Student: The target is Prophage PSSB64-02.

Target sequence: MTDKISVNCQSKLTEAITRMSAMFRDKKFVVVSLRPGKDRTLDQNALWFAFYKRISEMTQIGDASEARKYCKLHHGVQILINEDEDYRAAWHRTTKHLTYEEKLDLMGDNKLLGPDGFPVTSLFNRAQGIAYTDRILTEFTALGVFFGDLIGEAAA

Starting nanobody: DVQLVESGGGLVQPGGSLRLSCAASGRIFALYGMGWFRQAPGKEREFIGAISRNGGSTYYALSEKGRFTISRDNSKNTLYLQMNSLRPEDTAVYYCAALIELSDGRIYVDYWGQGTLVTVSS

In silico complex, binder last:
């Protein structure tokens, strides 16, 4: 039996470990083949755009732009304010008098901030990008959104 | 803590030129659009202009915007105001600021510099 799993986020890594452990318990001898994924199967930005589109298709959140604003505000900002004191101070100062809708508005096109608005995903290090991916997958899989084809999982 | 520090102010003759600089500490240039304000004695603080975070767009509120040019160098975390053809009416304390603009046009200043005095006098 050839069981293939692509690992591009924490949840897939956990799944891979679980599968290998189960197979070893059952078969007592397992051959594991590992190879680096293509550096360009999807870059993180392209993957996140595909997520936003899928979320917009399968939920009531709005179009892909609205899904992107939601994910950046609810997951991306949260990662940065927990890990970066300067970002936390700036975010708090900027938003302490803003409504929820005005905070969402900061996540999109803006005259002084540019097409991506208040910086979020452009500031991620590698670990933060992985955490962002994992938070999106966790929330929206729980809401019934299917991402398997986007993260390299074959339909079983 | 984030600080904005202006420099380059001083005494200049009418018709002269002056270049102000504003150095930012912390992450201000990574996060904000930037702008210049001035306050003449006994008057309210007045918006001069702003520049987008990536430097691609500039906006000027004053009738003398043809005399003033805003630029930024993000590699040096520095904002500039080039002032030409200076007049005695330009005498003021000049402030740099880190800005947010909402979609309805409201501008918030999150951080102010301490100011640099420009005196235009013969």
């Amino acid at each position: 039996m050839t069981d293939k799993i692509s690992v591009n986020c924490q949840s897939k890594l956990t799944e891979a470990i679980t599968r290998m452990s189960a197979m070893f318990r059952d078969k007592k001898f397992v051959v594991v083949s590992l190879r680096p994924g293509k550096d360009r199967t999807l870059d993180q930005n392209a993957l996140w755009f595909a997520f936003y589109k899928r979320i917009s298709e399968m939920t009531q959140i709005g179009d892909a732009s609205e899904a992107r604003k939601y994910c950046k505000l609810h997951h991306g900002v949260q990662i940065l304010i927990n890990e970066d004191e300067d970002y936390r101070a700036a975010w708090h100062r900027t938003t302490k008098h803003l409504t929820y809708e005005e905070k969402l508005d900061l996540m999109g096109d803006n005259k002084l901030l540019g097409p991506d608005g208040f910086p979020v995903t452009s500031l991620f290090n590698r670990a933060q990008g992985i955490a962002y991916t994992d938070r999106i997958l966790t929330e929206f899989t729980a809401l019934g959104v299917f991402f398997g084809d986007l993260i390299g999982e074959a339909a079983a | 803590d984030v600080q904005l520090v202006e420099s380059g102010g001083g005494l200049v003759q009418p018709g002269g030129s002056l270049r102000l600089s504003c150095a930012a500490s912390g992450r201000i240039f990574a996060l904000y659009g930037m702008g210049w304000f001035r306050q003449a004695p006994g008057k309210e603080r007045e918006f001069i202009g702003a520049i987008s975070r990536n430097g691609g767009s500039t906006y000027y509120a004053l009738s003398e915007k043809g005399r003033f040019t805003i630029s930024r160098d993000n590699s040096k975390n520095t904002l500039y105001l080039q002032m030409n053809s200076l007049r005695p009416e330009d005498t003021a304390v000049y402030y740099c600021a880190a800005l947010i603009e909402l979609s309805d046009g409201r501008i918030y200043v999150d951080y102010w510099g301490q100011g640099t005095l420009v005196t235009v006098s013969s």

Tutor: All structures and binding changes discussed here are computational predictions, not experimental observations.

Student: Numbering sequentially along each chain, does Leu102→Phe in CDR3 make the binder less effective?

Tutor: No, it is predicted to bind better, and this design becomes the reference. Leucine rests against the target's Leu98 and Glu102. Phenylalanine keeps both and reaches target Leu106, which the binder's Ile100 now touches too. Although some contacts fade elsewhere, the larger ring probably covers this leucine-rich patch more fully.

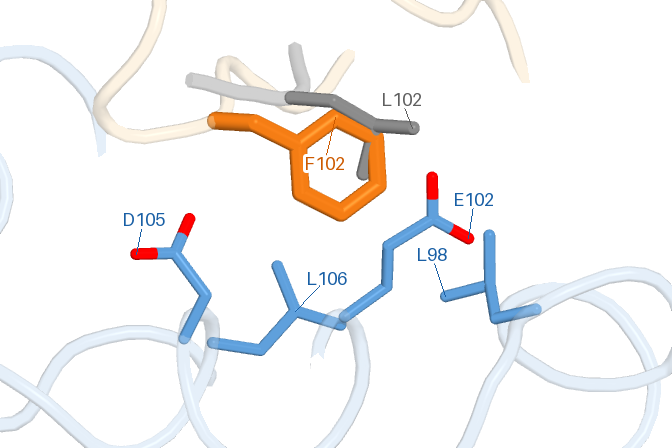
Leu102→Phe, with the old side chain in gray, the new one in orange, and target Leu98, Glu102, Asp105 and Leu106 in blue. Dashes in these pictures mark polar contacts in a single prediction; the text goes by what most predictions agree on, which may be fewer bonds.

Student: I'm thinking about Tyr108→Lys, also in CDR3. Is it worth it?

Tutor: Probably, yes. A gain in binding is predicted, so the reference now carries Phe102 and Lys108. Tyrosine only grazes target Thr94, whereas lysine hydrogen-bonds to that residue's backbone and lies against target Leu98. A flexible hydrocarbon stem with a hydrogen-bond donor at its tip seems to suit this spot.

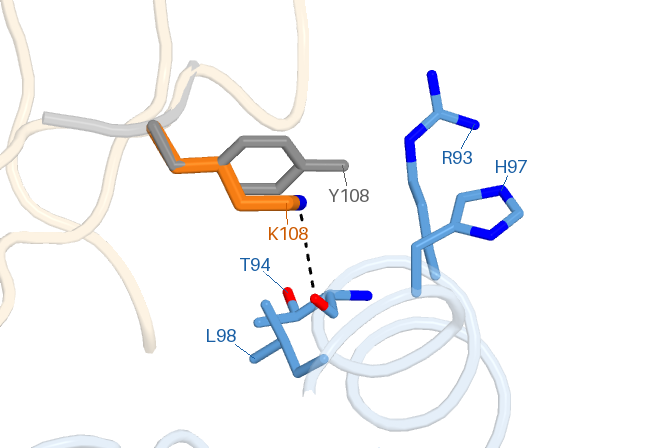
Tyr108→Lys beside target Arg93, Thr94, His97 and Leu98.

Student: What does Arg53→Trp in CDR2 do to the strength of the complex?

Tutor: It weakens it in the model, so the reference stays. Tryptophan preserves the main-chain hydrogen bond with target Leu112, but loses arginine's bond to the backbone of target Leu113 and touches Gly114 instead of Pro119. The binder's Leu31 and Tyr32 also lose contacts. A rigid ring apparently cannot place a donor where arginine does.

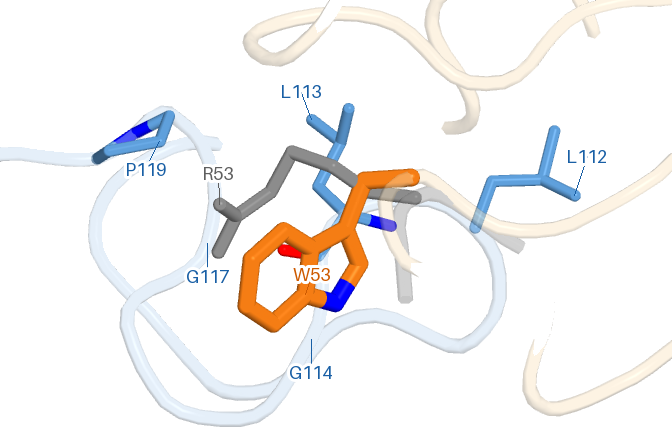
Arg53→Trp with target Leu112, Leu113, Gly114 and Pro119.

Student: Does Ser52→Gly, next door, make the binder less effective?

Tutor: No, it is predicted to be about equally effective, and serine stays. Serine sits against target Leu112, while glycine hardly reaches it. That small contact seems to contribute little.

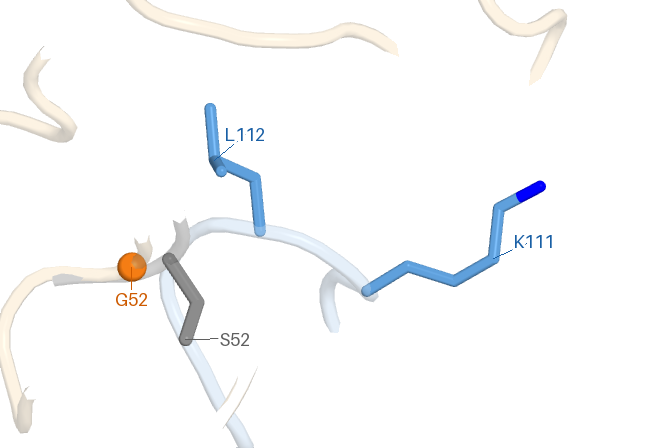
Ser52→Gly near target Lys111 and Leu112.

Student: Would Ala30→Ile in CDR1 be worthwhile?

Tutor: Not for binding; no change is expected, and it is not kept. Both side chains merely skim target Pro119, so the added hydrophobic bulk finds no real partner.

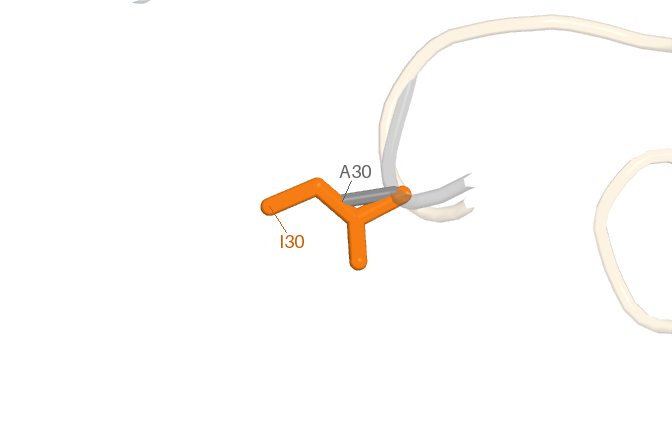
Ala30→Ile, with no target residue close enough to be drawn.

Student: How does Phe102→Leu affect the strength of the complex, now that the binder has Lys108?

Tutor: It is predicted to weaken it. Leucine gives up the ring's contacts with target Glu102 and Leu106 and only brushes Leu98. The salt bridge from binder Arg106 to target Glu102 goes too. Phenylalanine, which stays, is thus favored with either tyrosine or lysine at binder position 108.

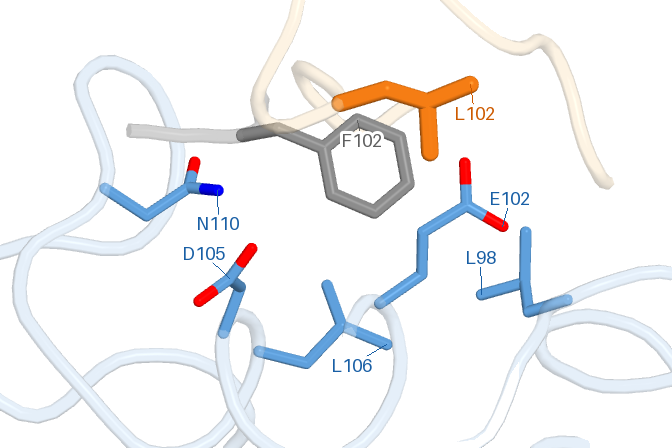
Phe102→Leu among target Leu98, Glu102, Asp105 and Leu106.

Student: Is the binder less effective with Asp110→Leu in CDR3?

Tutor: No, computed binding is about the same, and aspartate stays. The backbone hydrogen bond to target Arg93 survives. Leucine loses aspartate's hydrogen bond to target Thr94 but lies against both Arg93 and Thr94. Either that packing compensates or the lost bond matters little.

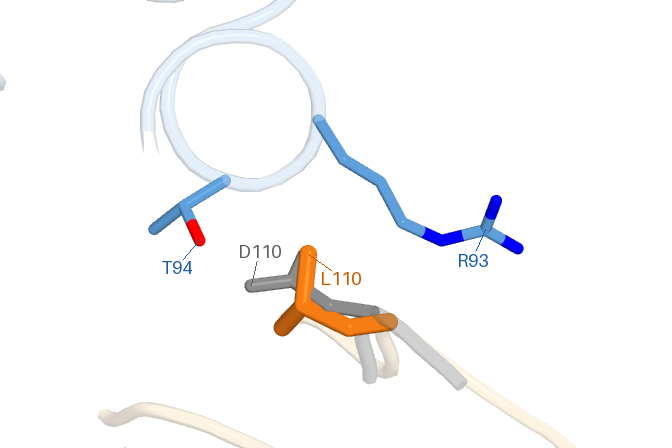
Asp110→Leu beside target Arg93 and Thr94.

Student: I'm considering Gly33→Tyr in CDR1. Is it worth making?

Tutor: Probably not; binding is predicted to fall sharply, and the reference keeps glycine. Glycine sits just within reach of target Leu112 and Leu113. Tyrosine presses on Leu113 and hydrogen-bonds to the backbone of target Pro115, but binder Leu31 loses target Phe118 and Pro119, and binder Ser52 loses Leu112. The ring probably has too little room and disturbs the fit around this target loop, despite making contacts of its own.

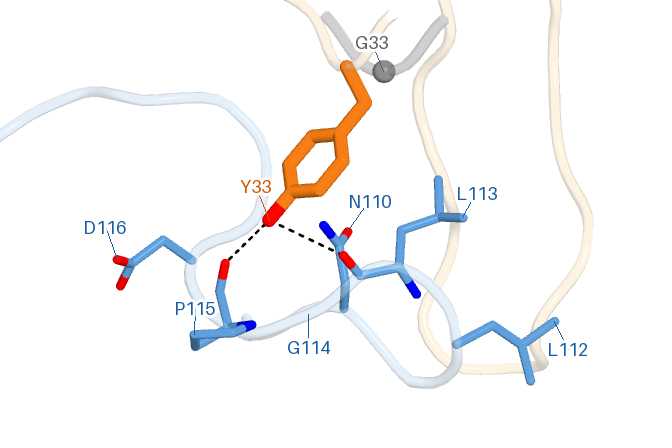
Gly33→Tyr with target Leu112, Leu113, Pro115 and Asp116.

Student: What does Ile51→Met in CDR2 do to the complex?

Tutor: Nothing notable to its predicted strength, so isoleucine stays. Either residue makes only glancing contact with target Leu112. A hydrogen bond appears between binder Tyr59 and the backbone of target Lys111, without evident benefit.

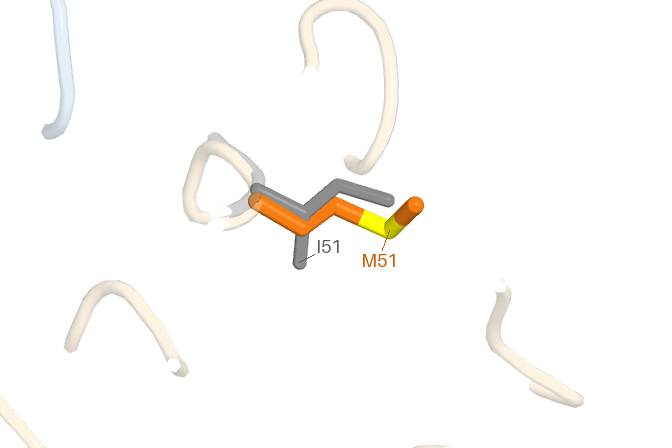
Ile51→Met, with no target residue near enough to show.

Student: Does Ser103→Arg in CDR3 leave the binder less effective?

Tutor: Yes, less effective according to the model, and serine stays. Serine hydrogen-bonds to target Asp105 through both backbone and side chain. Arginine loses those bonds and brings its positive charge near target Lys69. One might expect arginine to pair with an aspartate, but the small hydroxyl seems to fit the geometry better, and repulsion may add to the cost.

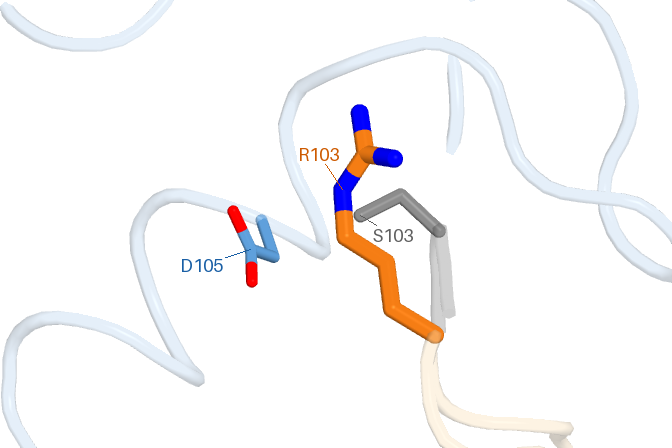
Ser103→Arg beside target Asp105.

Student: Is Ala50→Met in CDR2 worth a try?

Tutor: Not for binding; no real change is expected, and alanine stays. Methionine turns a faint touch on target Leu112 into proper packing. The contacts don't explain why that brings no gain.

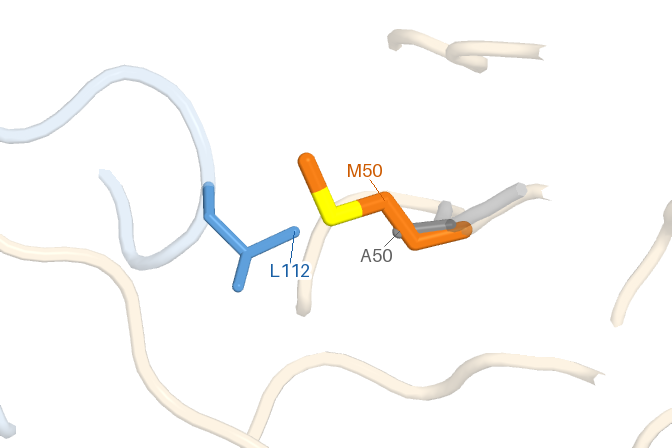
Ala50→Met next to target Leu112.

Student: What happens to the strength of the complex with Tyr59→His in CDR2?

Tutor: Nothing notable is predicted, and the reference is unchanged. Tyrosine only skirts target Lys111 and Leu112, and histidine has no lasting contact, so there seems to be little to lose.

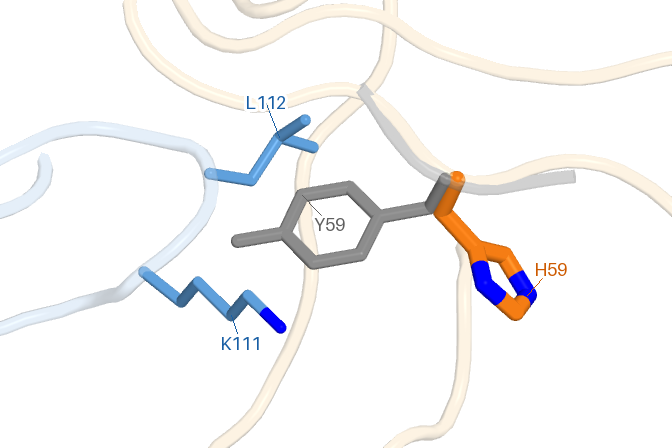
Tyr59→His with target Lys111 and Leu112.

Student: Does Tyr32→Met in CDR1 make the binder less effective?

Tutor: Yes, far less effective in the prediction, so tyrosine stays. It nestles against target Ala90 and Phe118 and hydrogen-bonds to Thr94 and the Ala90 backbone. Methionine does none of this and only grazes target Leu113. Neighboring binder Leu31 also loses target Tyr87 and Phe118, which suggests that tyrosine helps seat this part of CDR1.

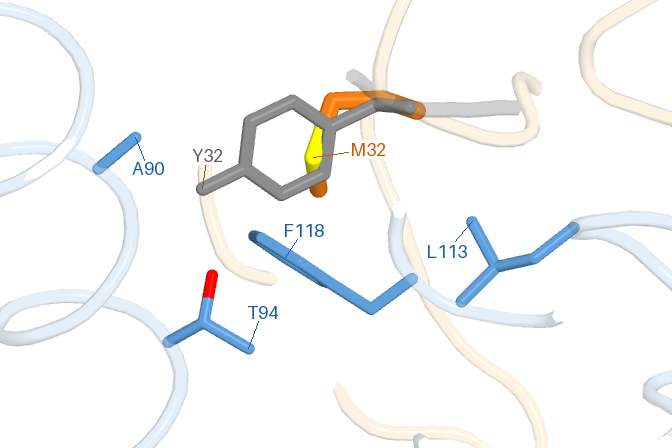
Tyr32→Met among target Ala90, Thr94, Leu113 and Phe118.

Student: How about Arg53→Tyr in CDR2? Is that worth it?

Tutor: Probably not; binding is predicted to drop, and arginine stays. Like tryptophan, tyrosine keeps the main-chain bond with target Leu112 and touches Leu113 and Gly114, but loses the Leu113 backbone bond and the Pro119 contact. The shared pattern suggests that arginine's reach and donor groups matter more than bulk.

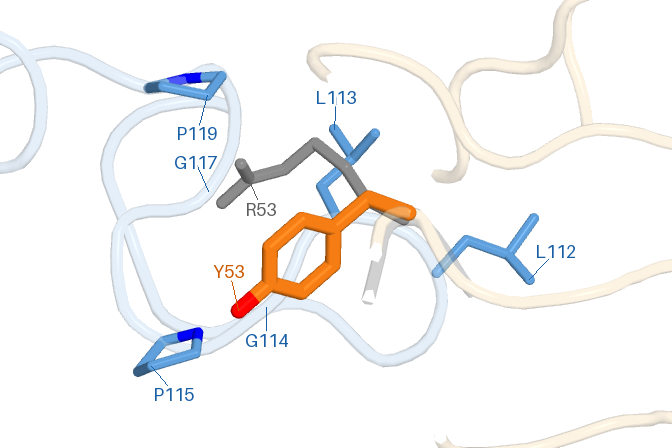
Arg53→Tyr with target Leu112, Leu113, Gly114 and Pro119.

Student: What does Phe102→Ile in CDR3 do to the strength of the complex?

Tutor: It weakens the modelled complex, so phenylalanine stays. Isoleucine holds on to target Leu98 but misses Glu102 and Leu106, and binder Ser103 loses its backbone bond to target Asp105. As with leucine, being hydrophobic seems insufficient without the ring's span.

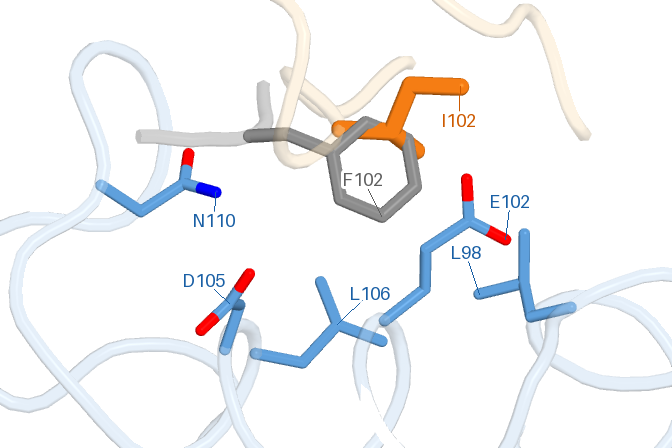
Phe102→Ile among target Leu98, Glu102, Asp105 and Leu106.

Student: Would Tyr32→Ser in CDR1 render the binder less effective?

Tutor: Yes, a large loss is predicted, and tyrosine stays. Serine has a hydroxyl, but is presumably too short to deliver it to target Ala90 or Thr94, and it only brushes Leu113. Binder Lys108 also loses its bond to the target Thr94 backbone. Neither a small polar residue nor hydrophobic methionine substitutes for the ring and hydroxyl together.

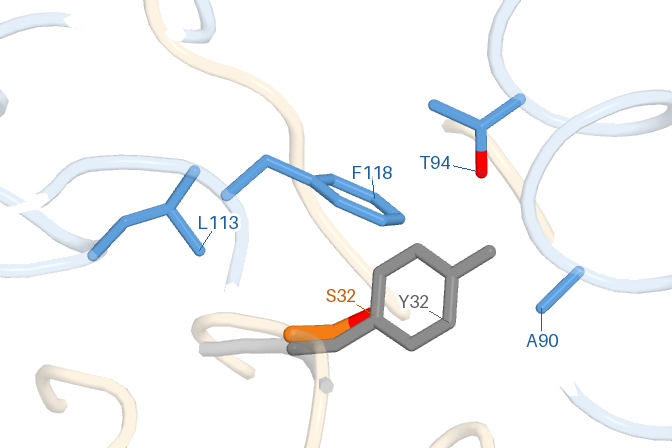
Tyr32→Ser among target Ala90, Thr94, Leu113 and Phe118.

Student: I'm thinking about Leu31→Tyr in CDR1. Is it worthwhile?

Tutor: Not for binding, which is expected to stay level, so leucine remains. Leucine touches target Tyr87, Phe118 and Pro119. Tyrosine gives up Pro119 but adds target Asp86, Ala90 and Leu123, plus a hydrogen bond to the Tyr87 backbone. Why this broader footprint earns nothing is unclear from the contacts.

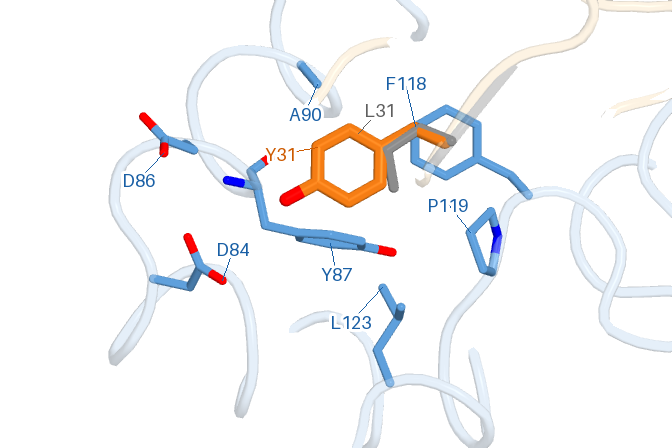
Leu31→Tyr with target Asp86, Tyr87, Ala90, Phe118, Pro119 and Leu123.

Student: How does Asp110→Tyr in CDR3 affect the strength of the complex?

Tutor: No notable effect is predicted, and aspartate stays. Tyrosine keeps the backbone bond to target Arg93, lies against Arg93 and Thr94, and hydrogen-bonds to the Thr94 backbone instead of its side chain. Aspartate, leucine and tyrosine all fare alike, perhaps because the bond to Arg93 needs no particular side chain.

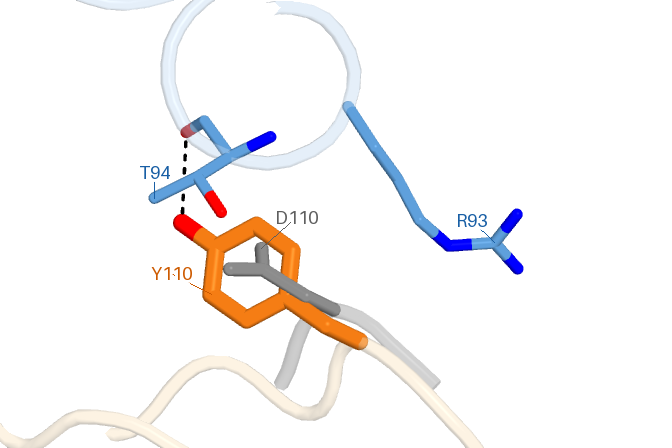
Asp110→Tyr beside target Arg93 and Thr94.

Student: Which design comes out best overall?

Tutor: The one with Leu102→Phe + Tyr108→Lys. It is predicted to bind far better than the starting nanobody, and its interface is modelled with confidence.

Final sequence: DVQLVESGGGLVQPGGSLRLSCAASGRIFALYGMGWFRQAPGKEREFIGAISRNGGSTYYALSEKGRFTISRDNSKNTLYLQMNSLRPEDTAVYYCAALIEFSDGRIKVDYWGQGTLVTVSS

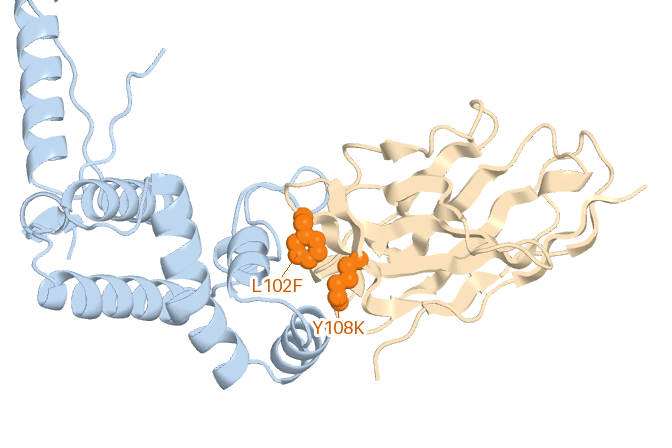
The whole final complex, with the target in pale blue, the binder in pale orange, and the side chains from Leu102→Phe + Tyr108→Lys as orange spheres.

Student: So what does this target want from a binder?

Tutor: In CDR3, the predictions favor an aromatic Phe102 spanning target Leu98, Glu102 and Leu106, a small Ser103 hydrogen-bonding to target Asp105, and a flexible Lys108 reaching the backbone of target Thr94. In CDR2, they favor Arg53 as a long donor to the backbone of target Leu113. In CDR1, where the largest predicted losses occur, they favor Tyr32 against target Ala90, Thr94 and Phe118, with Gly33 leaving room for the target loop around Leu113.

They argue against methionine or serine at binder position 32, a bulky ring at 33, aromatics at 53, leucine or isoleucine at 102, and arginine at 103. Binder positions 30, 31, 50, 51, 52, 59 and 110 tolerate the replacements tried, but even added contacts there bring no predicted gain.